Mutating a nanobody against a PDZ domain-containing protein

The target is a PDZ domain-containing protein from Euteleostomi, possibly a single domain of it, with the sequence: MSKVIQKKNHWITKVNDCLVIRGACRELNVDLRGGAEHGEFAYIGQVREDAVVYQDGKLCEGELLLEVEGLPVSGLPLYDILNVIKFCKDPVRLKTVRQAGSLEFSPGIDMKPA

The starting nanobody, numbered sequentially along the chain, has the sequence: QVQLVETGGGLVQPGGSLRLSCTASGFTYSDRSSNWVRQAPGKGLEWLSSIWLENGLTTYADSVKGRFTISRDNAKNTLYLQMNSLQPDDTAVYFCARLVTDPNGESYLYWGQGTQVTVSS

Backbone model:
């Protein structure tokens, strides 16, 4: 009847580092959602896989957006994050993380314990 | 050996106060940002507050602004959340989340296991 009690006190997730080259229209082709105005970290929405161009790395839907061009973006409204991206040169550097597997920041997002 | 330990949760009456702590040990990496989030029963995670190490800037979700205060003691490597005027809606598991960079330049997001806060008469 009793279960072995899990002993881990924390989770760890390695941050994904990604360089995106915008197309001729200067579009990221990656939807960003969330932000401080919604009580959320910003996160990656739909990725237009037929249009997005990576110089390095990849983005996956549901990843939390942690940095843009070295600027930590937790606690910023989405509008401010989009403005930072608007004024970047290509490639745009994004740092993201998958959420912990036992925690759900958004429905359907999995992350593993450390 | 890395540990991230949250303390300070418990049962309080409406209008009460609690101070949560999140202490890191076993690593010497620099924090980039530190965050508090919570998860109420049956709901997703809600971001509450952030503090940025490099400039000390703090930000708060509207739901807690004016009632909660994030702070950090660098000498003790400890993140705090002072919670005042607690309401039953604040009942949740509270997590700290710390973005750090190791000496090789790799970044990691650390999470605690959470501490329960229950606001009930």
């Amino acid at each position: 009847m009793s279960k072995v009690i899990q002993k881990k006190n924390h989770w760890i997730t390695k941050v994904n580092d990604c360089l995106v080259i915008r197309g001729a229209c200067r579009e990221l082709n990656v939807d960003l959602r969330g932000g401080a105005e919604h009580g959320e970290f910003a996160y990656i929405g739909q990725v237009r896989e037929d249009a997005v161009v990576y110089q390095d790395g990849k983005l996956c839907e549901g990843e939390l957006l942690l940095e843009v061009e070295g600027l930590p973006v937790s606690g910023l409204p989405l509008y401010d994050i989009l403005n930072v991206i608007k004024f970047c040169k290509d490639p745009v550097r994004l740092k993201t993380v998958r959420q912990a597997g036992s925690l759900e920041f958004s429905p359907g997002i999995d992350m593993k314990p450390a | 050996q890395v540990q991230l330990v949250e303390t300070g949760g418990g049962l309080v009456q409406p209008g009460g106060s609690l101070r949560l702590s999140c202490t890191a040990s076993g690593f010497t990496y620099s924090d980039r940002s530190s965050n508090w989030v919570r998860q109420a029963p049956g709901k997703g995670l809600e971001w509450l507050s952030s503090i940025w190490l490099e400039n000390g800037l703090t930000t708060y979700a509207d739901s807690v602004k004016g009632r909660f205060t994030i702070s950090r003691d660098n000498a003790k490597n400890t993140l705090y959340l002072q919670m005042n005027s607690l309401q039953p809606d604040d009942t949740a598991v509270y997590f700290c989340a710390r973005l750090v960079t190791d000496p090789n330049g790799e970044s990691y997001l650390y999470w605690g296991q959470g501490t329960q806060v229950t606001v009930s008469s």

Every effect reported here rests on a computed assessment of a predicted structure, so neither structures nor outcomes are measurements.

The first step is L99->V in the nanobody's CDR3 loop, and predicted affinity holds level. Leucine lies against the target's L66 and E67, whereas the shorter valine reaches only L66. Elsewhere, binder T59 gains a hydrogen bond to the backbone of target G75. The contact between position 99 and E67 seems dispensable, or its loss is offset. The starting sequence remains the current lead.

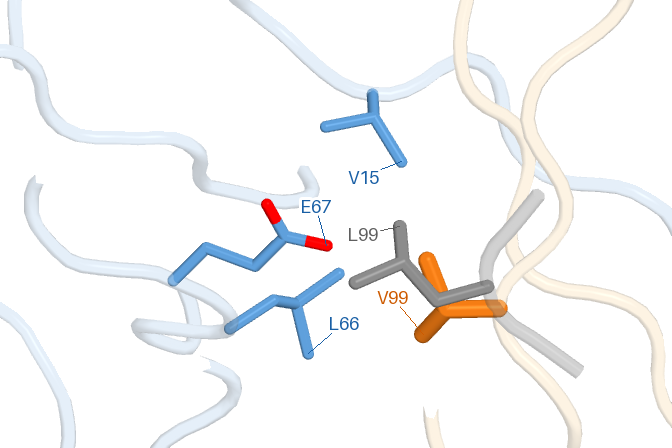
L99->V is shown with target V15, L66 and E67, with the old side chain in gray, the new one in orange and target residues in blue. Dashes in these pictures mark polar contacts in a single prediction; only those that persist from model to model count as bonds in the text.

With S33->A in CDR1, predicted affinity rises. Serine only grazes target P72 and S74, while alanine settles against P72. A proline ring offers a nonpolar surface, which probably suits a methyl group better than a hydroxyl that needs a partner or access to water. This variant becomes the current lead.

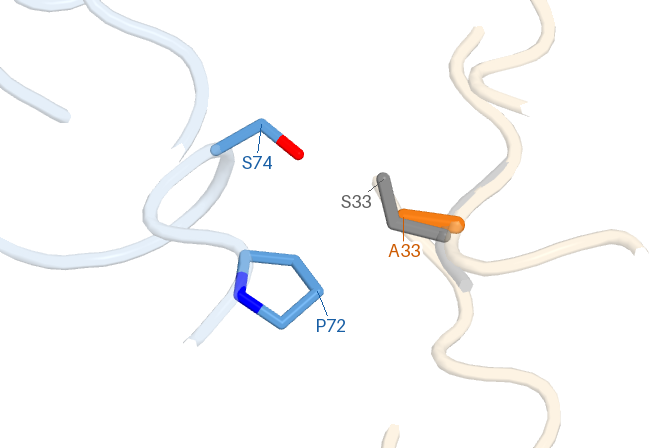
S33->A is shown with target P72 and S74.

The next mutation is L99->I in CDR3, and predicted affinity falls sharply. Isoleucine keeps the contact with target L66 and gives up the one with E67, but valine does the same at no cost. What differs here is that binder R32 also loses its salt bridge to E67. Isoleucine, branched near the backbone and bulkier than valine, may disturb that charged pair. L99 is kept.

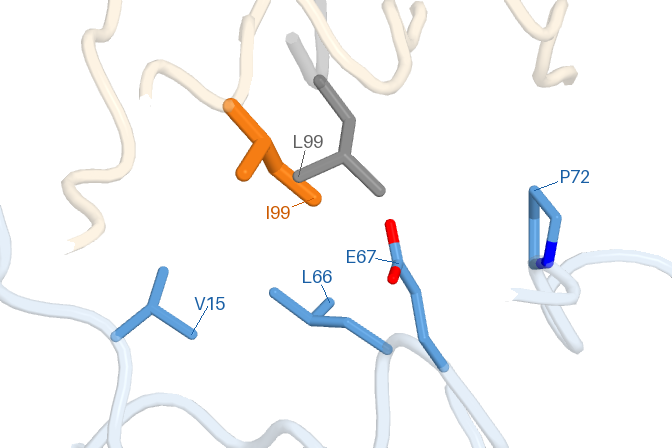
L99->I is shown with target V15, L66, E67 and P72.

Y110->K, near the end of CDR3, makes predicted affinity fall. Both side chains touch I12 on a target strand, so the contacts alone do not explain the difference. A plausible inference is that flexible, charged lysine covers this hydrocarbon side chain less well than an aromatic ring does. The mutation is dropped.

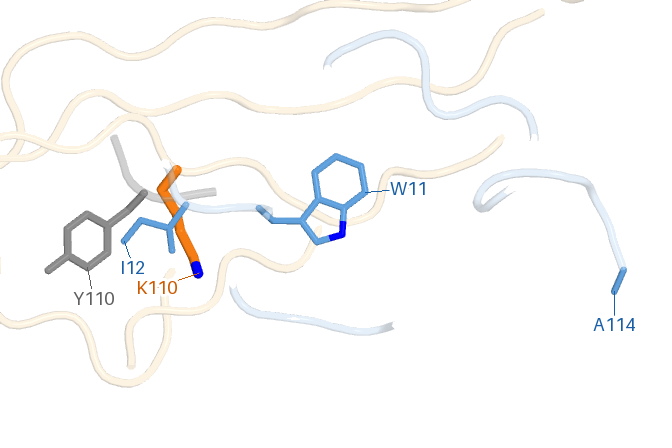
Y110->K is shown with target W11, I12 and A114.

After S107->Y in CDR3, predicted affinity is about the same. Serine touches target V15, forms a backbone-to-backbone hydrogen bond with it, and also hydrogen-bonds to target K95. Tyrosine preserves the V15 interactions and trades the bond to K95 for surface contact with K95 and E67. The exchange appears roughly even, and the current lead keeps serine.

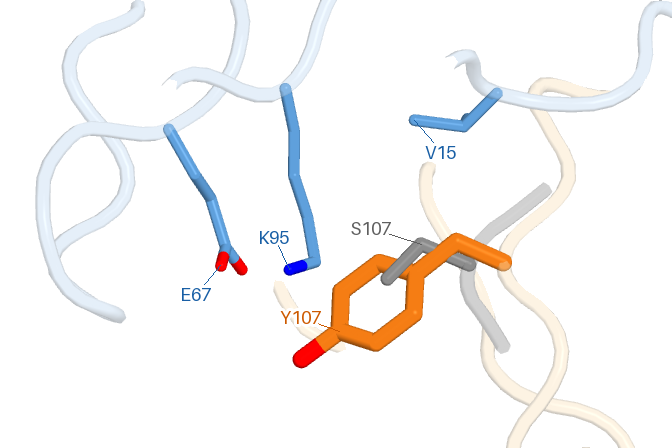
S107->Y is shown with target V15, E67 and K95.

At the same position, S107->N brings a large fall in predicted affinity. Asparagine retains serine's interactions with target V15 and K95 and adds packing against K95. Further away, binder V5 comes to touch target N9, while binder L99 loses target L66. That loss may signal a shift of CDR3, but the local contacts do not account for the fall. Size alone is an unlikely cause, since tyrosine is tolerated. S107 stays.

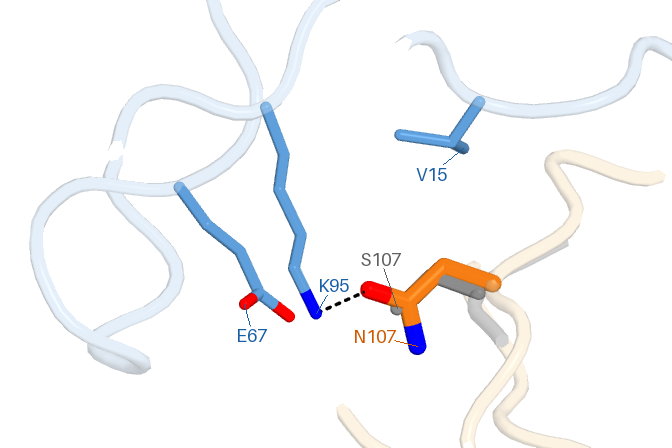
S107->N is shown with target V15, E67 and K95.

The next step combines R32->Y in CDR1 with P103->S in CDR3, and predicted affinity falls steeply. Arginine forms a salt bridge with target E67, hydrogen-bonds to the backbone of G70 and rests against P72. Uncharged tyrosine keeps only the P72 contact. Binder position 103 has no consistent target contact before or after, although removing a proline can loosen a loop. The lost polar interactions are the likelier cause, but the mutations cannot be separated, and neither is kept.

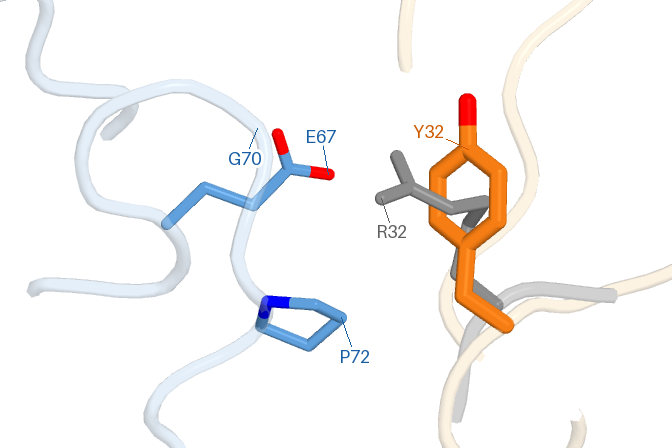
R32->Y is shown with target E67, G70 and P72.

When R32->S in CDR1 accompanies S107->L in CDR3, predicted affinity falls. The short serine merely brushes target E67 and P72, without the salt bridge or the bond to G70. Leucine maintains the interactions with target V15 and lies against K95, but its side chain cannot form a hydrogen bond. Binder V5 also picks up target N9. Each mutation removes polar bonding, so either may contribute, and the current lead is unchanged.

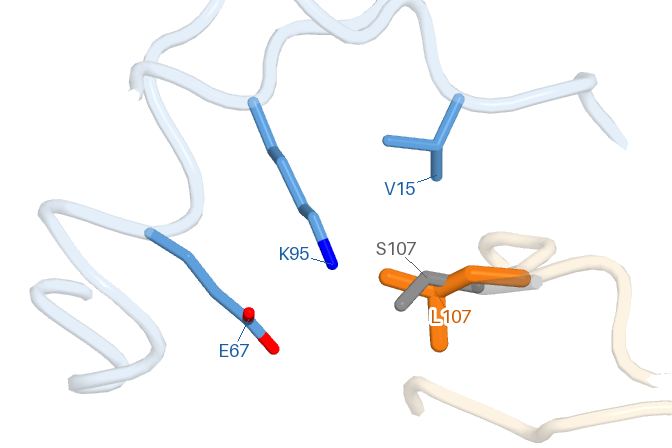
S107->L is shown with target V15, E67 and K95.

In CDR2, W52->D leads to a fall in predicted affinity. Tryptophan covers target L71 and L76 and hydrogen-bonds to the backbone of S74, whereas aspartate makes only a glancing contact with P72. Binder S50 gains a hydrogen bond to target S74, but the salt bridge from binder R32 to target E67 disappears. A small charged group is probably a poor substitute for a broad ring over these leucines. W52 is retained.

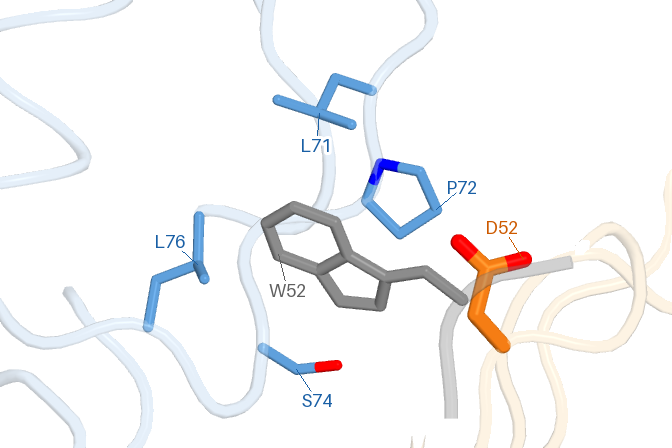
W52->D is shown with target L71, P72, S74 and L76.

N104->S and L109->F are made together in CDR3, and predicted affinity rises. Neither asparagine nor serine at 104 has a lasting contact with the target. Leucine at 109 pairs its backbone with target T13 and rests its side chain on L66 and V97. Phenylalanine does all this and also reaches target F41, while binder L99 slips off target E67. Fuller coverage of a hydrophobic patch is a reasonable explanation, though this step alone cannot assign the gain. Both mutations enter the current lead.

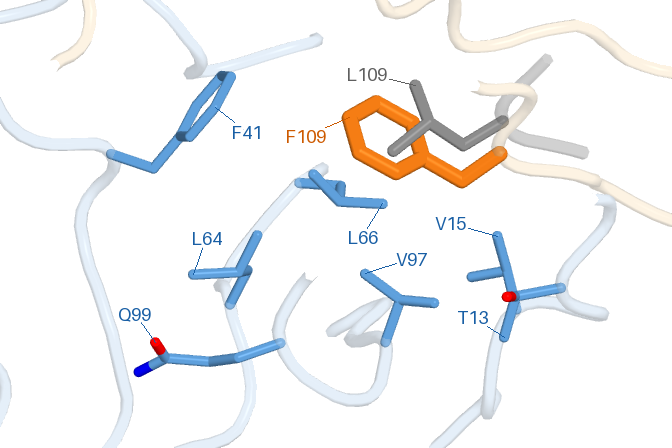
L109->F is shown with target residues including T13, F41, L66 and V97.

With S50->L in CDR2, predicted affinity falls. Serine sits just within reach of target S74 and G75, and leucine makes fuller contact with G75. Binder E46 now meets target G39, and binder L99 regains target E67. These added contacts do not explain the result, although the larger side chain might crowd the target loop. Serine is kept.

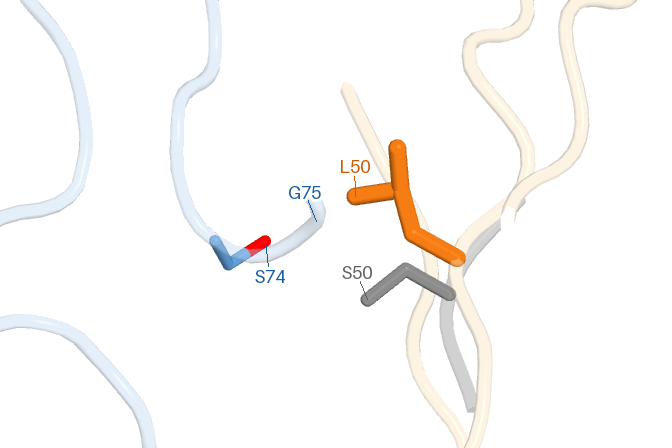
S50->L is shown with target S74 and G75.

Pairing T59->L in CDR2 with F109->W in CDR3 leaves predicted affinity essentially unchanged. Leucine still touches target G75 but lacks threonine's hydrogen bond to its backbone. Tryptophan reproduces phenylalanine's interactions with target T13, F41, L66 and V97, and binder L99 again reaches target E67. The patch seems to have room for a larger ring, though a gain from one mutation could mask a loss from the other. Neither is carried forward.

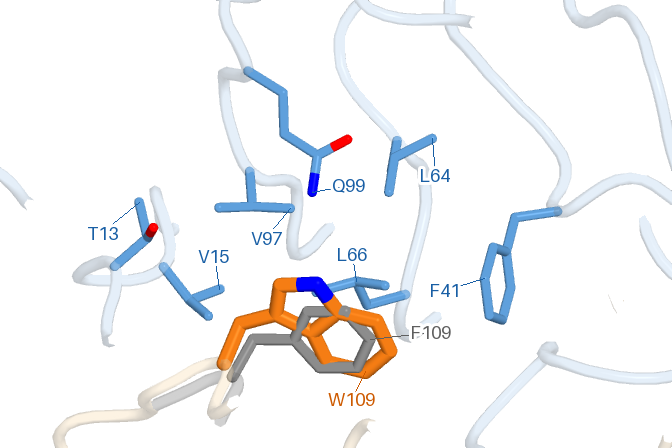
F109->W is shown with target residues including T13, F41, L66 and V97.

S107->D and F109->V, both in CDR3, produce a sharp fall in predicted affinity. Aspartate forms a salt bridge with target K95, where serine has a hydrogen bond, but it also brings a negative charge close to target E67. Valine touches target V97 but no longer F41 or L66. Both positions keep their backbone pairing. Binder W111 gains a hydrogen bond to target T13 and loses contact with L103, binder L99 leaves target L66, and binder T59 loses its bond to target G75. Charge repulsion and an underfilled patch may both contribute, and the pair is discarded.

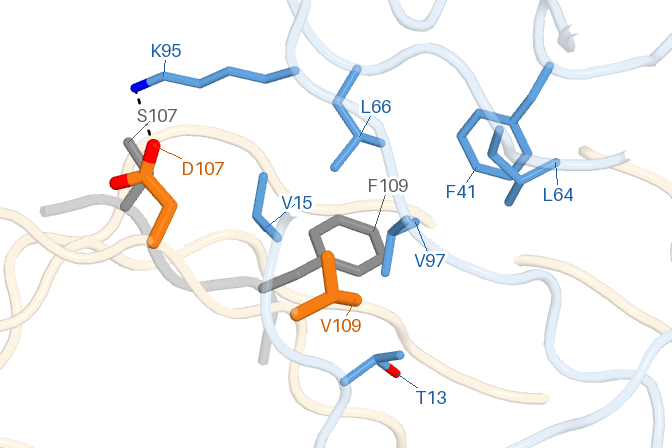
F109->V and S107->D are shown with target residues including V15, F41, L66, K95 and V97.

The following step is F109->L alone, and predicted affinity falls. Leucine holds on to target T13, L66 and V97 but loses F41, while binder L99 recovers its contact with target E67. Because binder S104 stays in place, this reversal isolates position 109 and supports crediting phenylalanine in the earlier paired gain, probably because its ring spans more of the patch. F109 remains in the current lead.

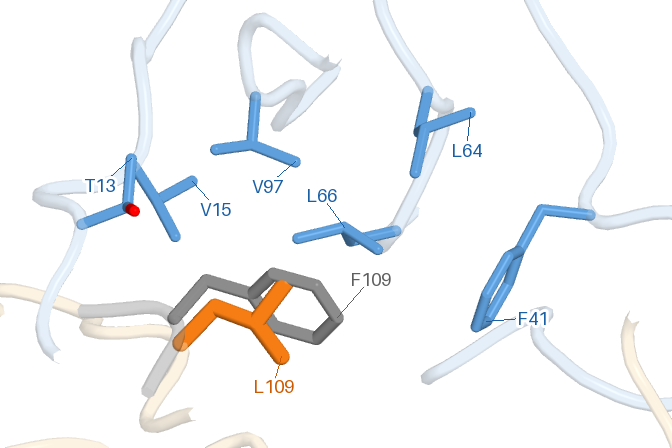
F109->L is shown with target residues including T13, F41, L66 and V97.

With A33->R in CDR1 and E106->V in CDR3, predicted affinity falls. Arginine keeps alanine's contact with target P72 and extends to S74, hydrogen-bonding to its backbone. Valine lies against target K14 but cannot replace glutamate's salt bridge to it. The lost charge pair may outweigh the new bond, or arginine may be costly to accommodate. The step cannot tell these apart, and both mutations are dropped.

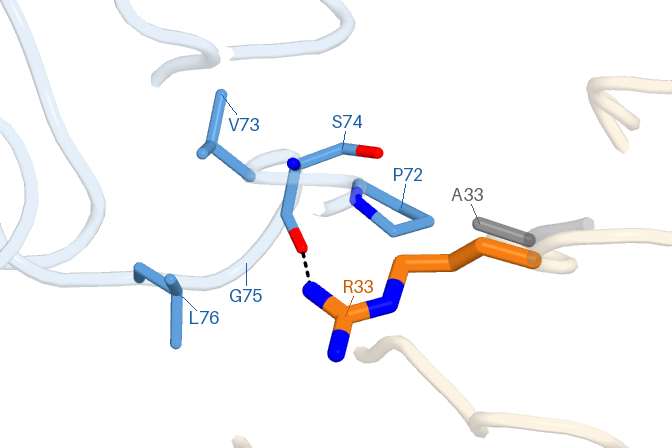
A33->R is shown with target residues P72 through L76.

N35->F in CDR1 causes predicted affinity to fall a long way. Asparagine touches target F41 and hydrogen-bonds to S74. Phenylalanine touches both but loses the bond, and binder F109 is no longer in contact with F41. The new ring may compete with F109 for space while depriving the target serine of a polar partner. N35 is kept.

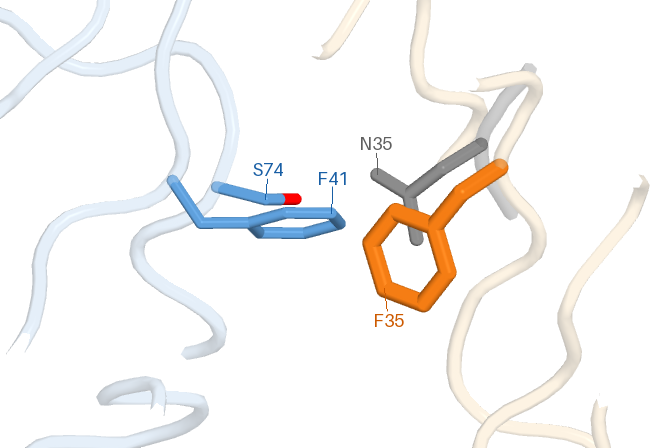
N35->F is shown with target F41 and S74.

Y110->L in CDR3 makes predicted affinity rise. Leucine rests against target I12, as tyrosine and lysine do, so no new contact explains the gain. Taken together, the variants suggest that a compact, uncharged aliphatic group suits this isoleucine best. The mutation joins the current lead.

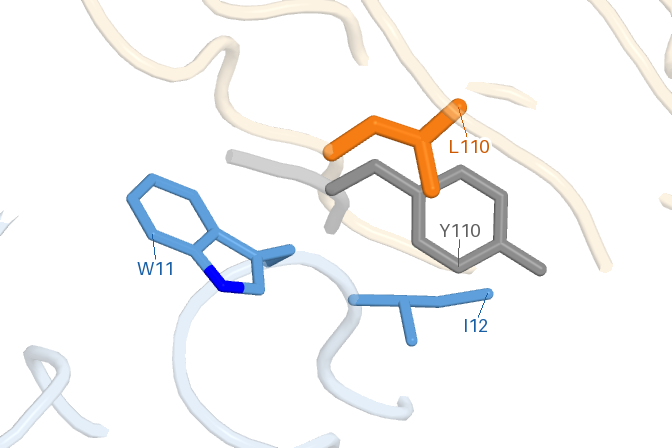
Y110->L is shown with target W11 and I12.

The best design overall carries S33->A, N104->S, L109->F and Y110->L. Its predicted affinity is far above that of the starting nanobody, and its interface is modelled with confidence. Its sequence is: QVQLVETGGGLVQPGGSLRLSCTASGFTYSDRASNWVRQAPGKGLEWLSSIWLENGLTTYADSVKGRFTISRDNAKNTLYLQMNSLQPDDTAVYFCARLVTDPSGESYFLWGQGTQVTVSS

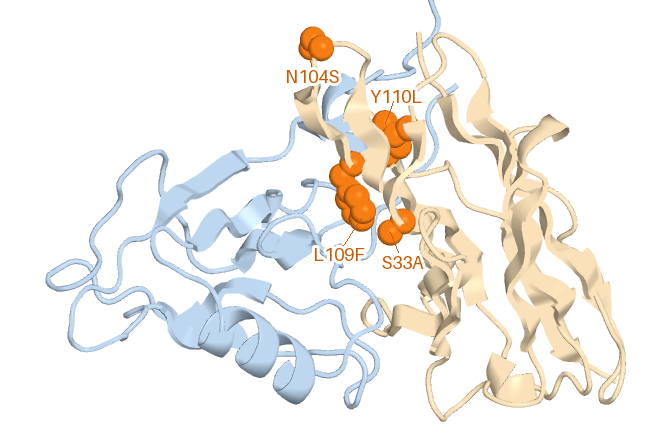
The whole final complex is shown with the target in pale blue, the binder in pale orange and the side chains that differ from the start as orange spheres.

The predictions favor a binder whose residues 107, 109 and 111 pair backbone to backbone with target V15, T13 and W11, with side chains matched to the surface alongside. Binder position 109 does best with an aromatic ring over target L66 and V97. The ring reaches target F41 in several models, though not in the final one, where binder W111 touches that residue. Leucine is preferred at 110 against target I12, and alanine at 33 against target P72. Binder framework residues V37 and W47 also cover target F41, but no step tests them.

Around this nonpolar core, the predictions favor keeping the broad ring of binder W52 near target L76 and the small polar N35 bonded to target S74. They also favor the salt bridges from binder R32 to target E67 and from binder E106 to target K14, although those positions are changed only in paired mutations. Leucine or valine serves at binder position 99, and serine or tyrosine at 107. The changes to avoid in the binder are added bulk at 35 or 50, aspartate at 52, isoleucine at 99, asparagine and possibly aspartate at 107, a smaller aliphatic residue at 109, and lysine at 110.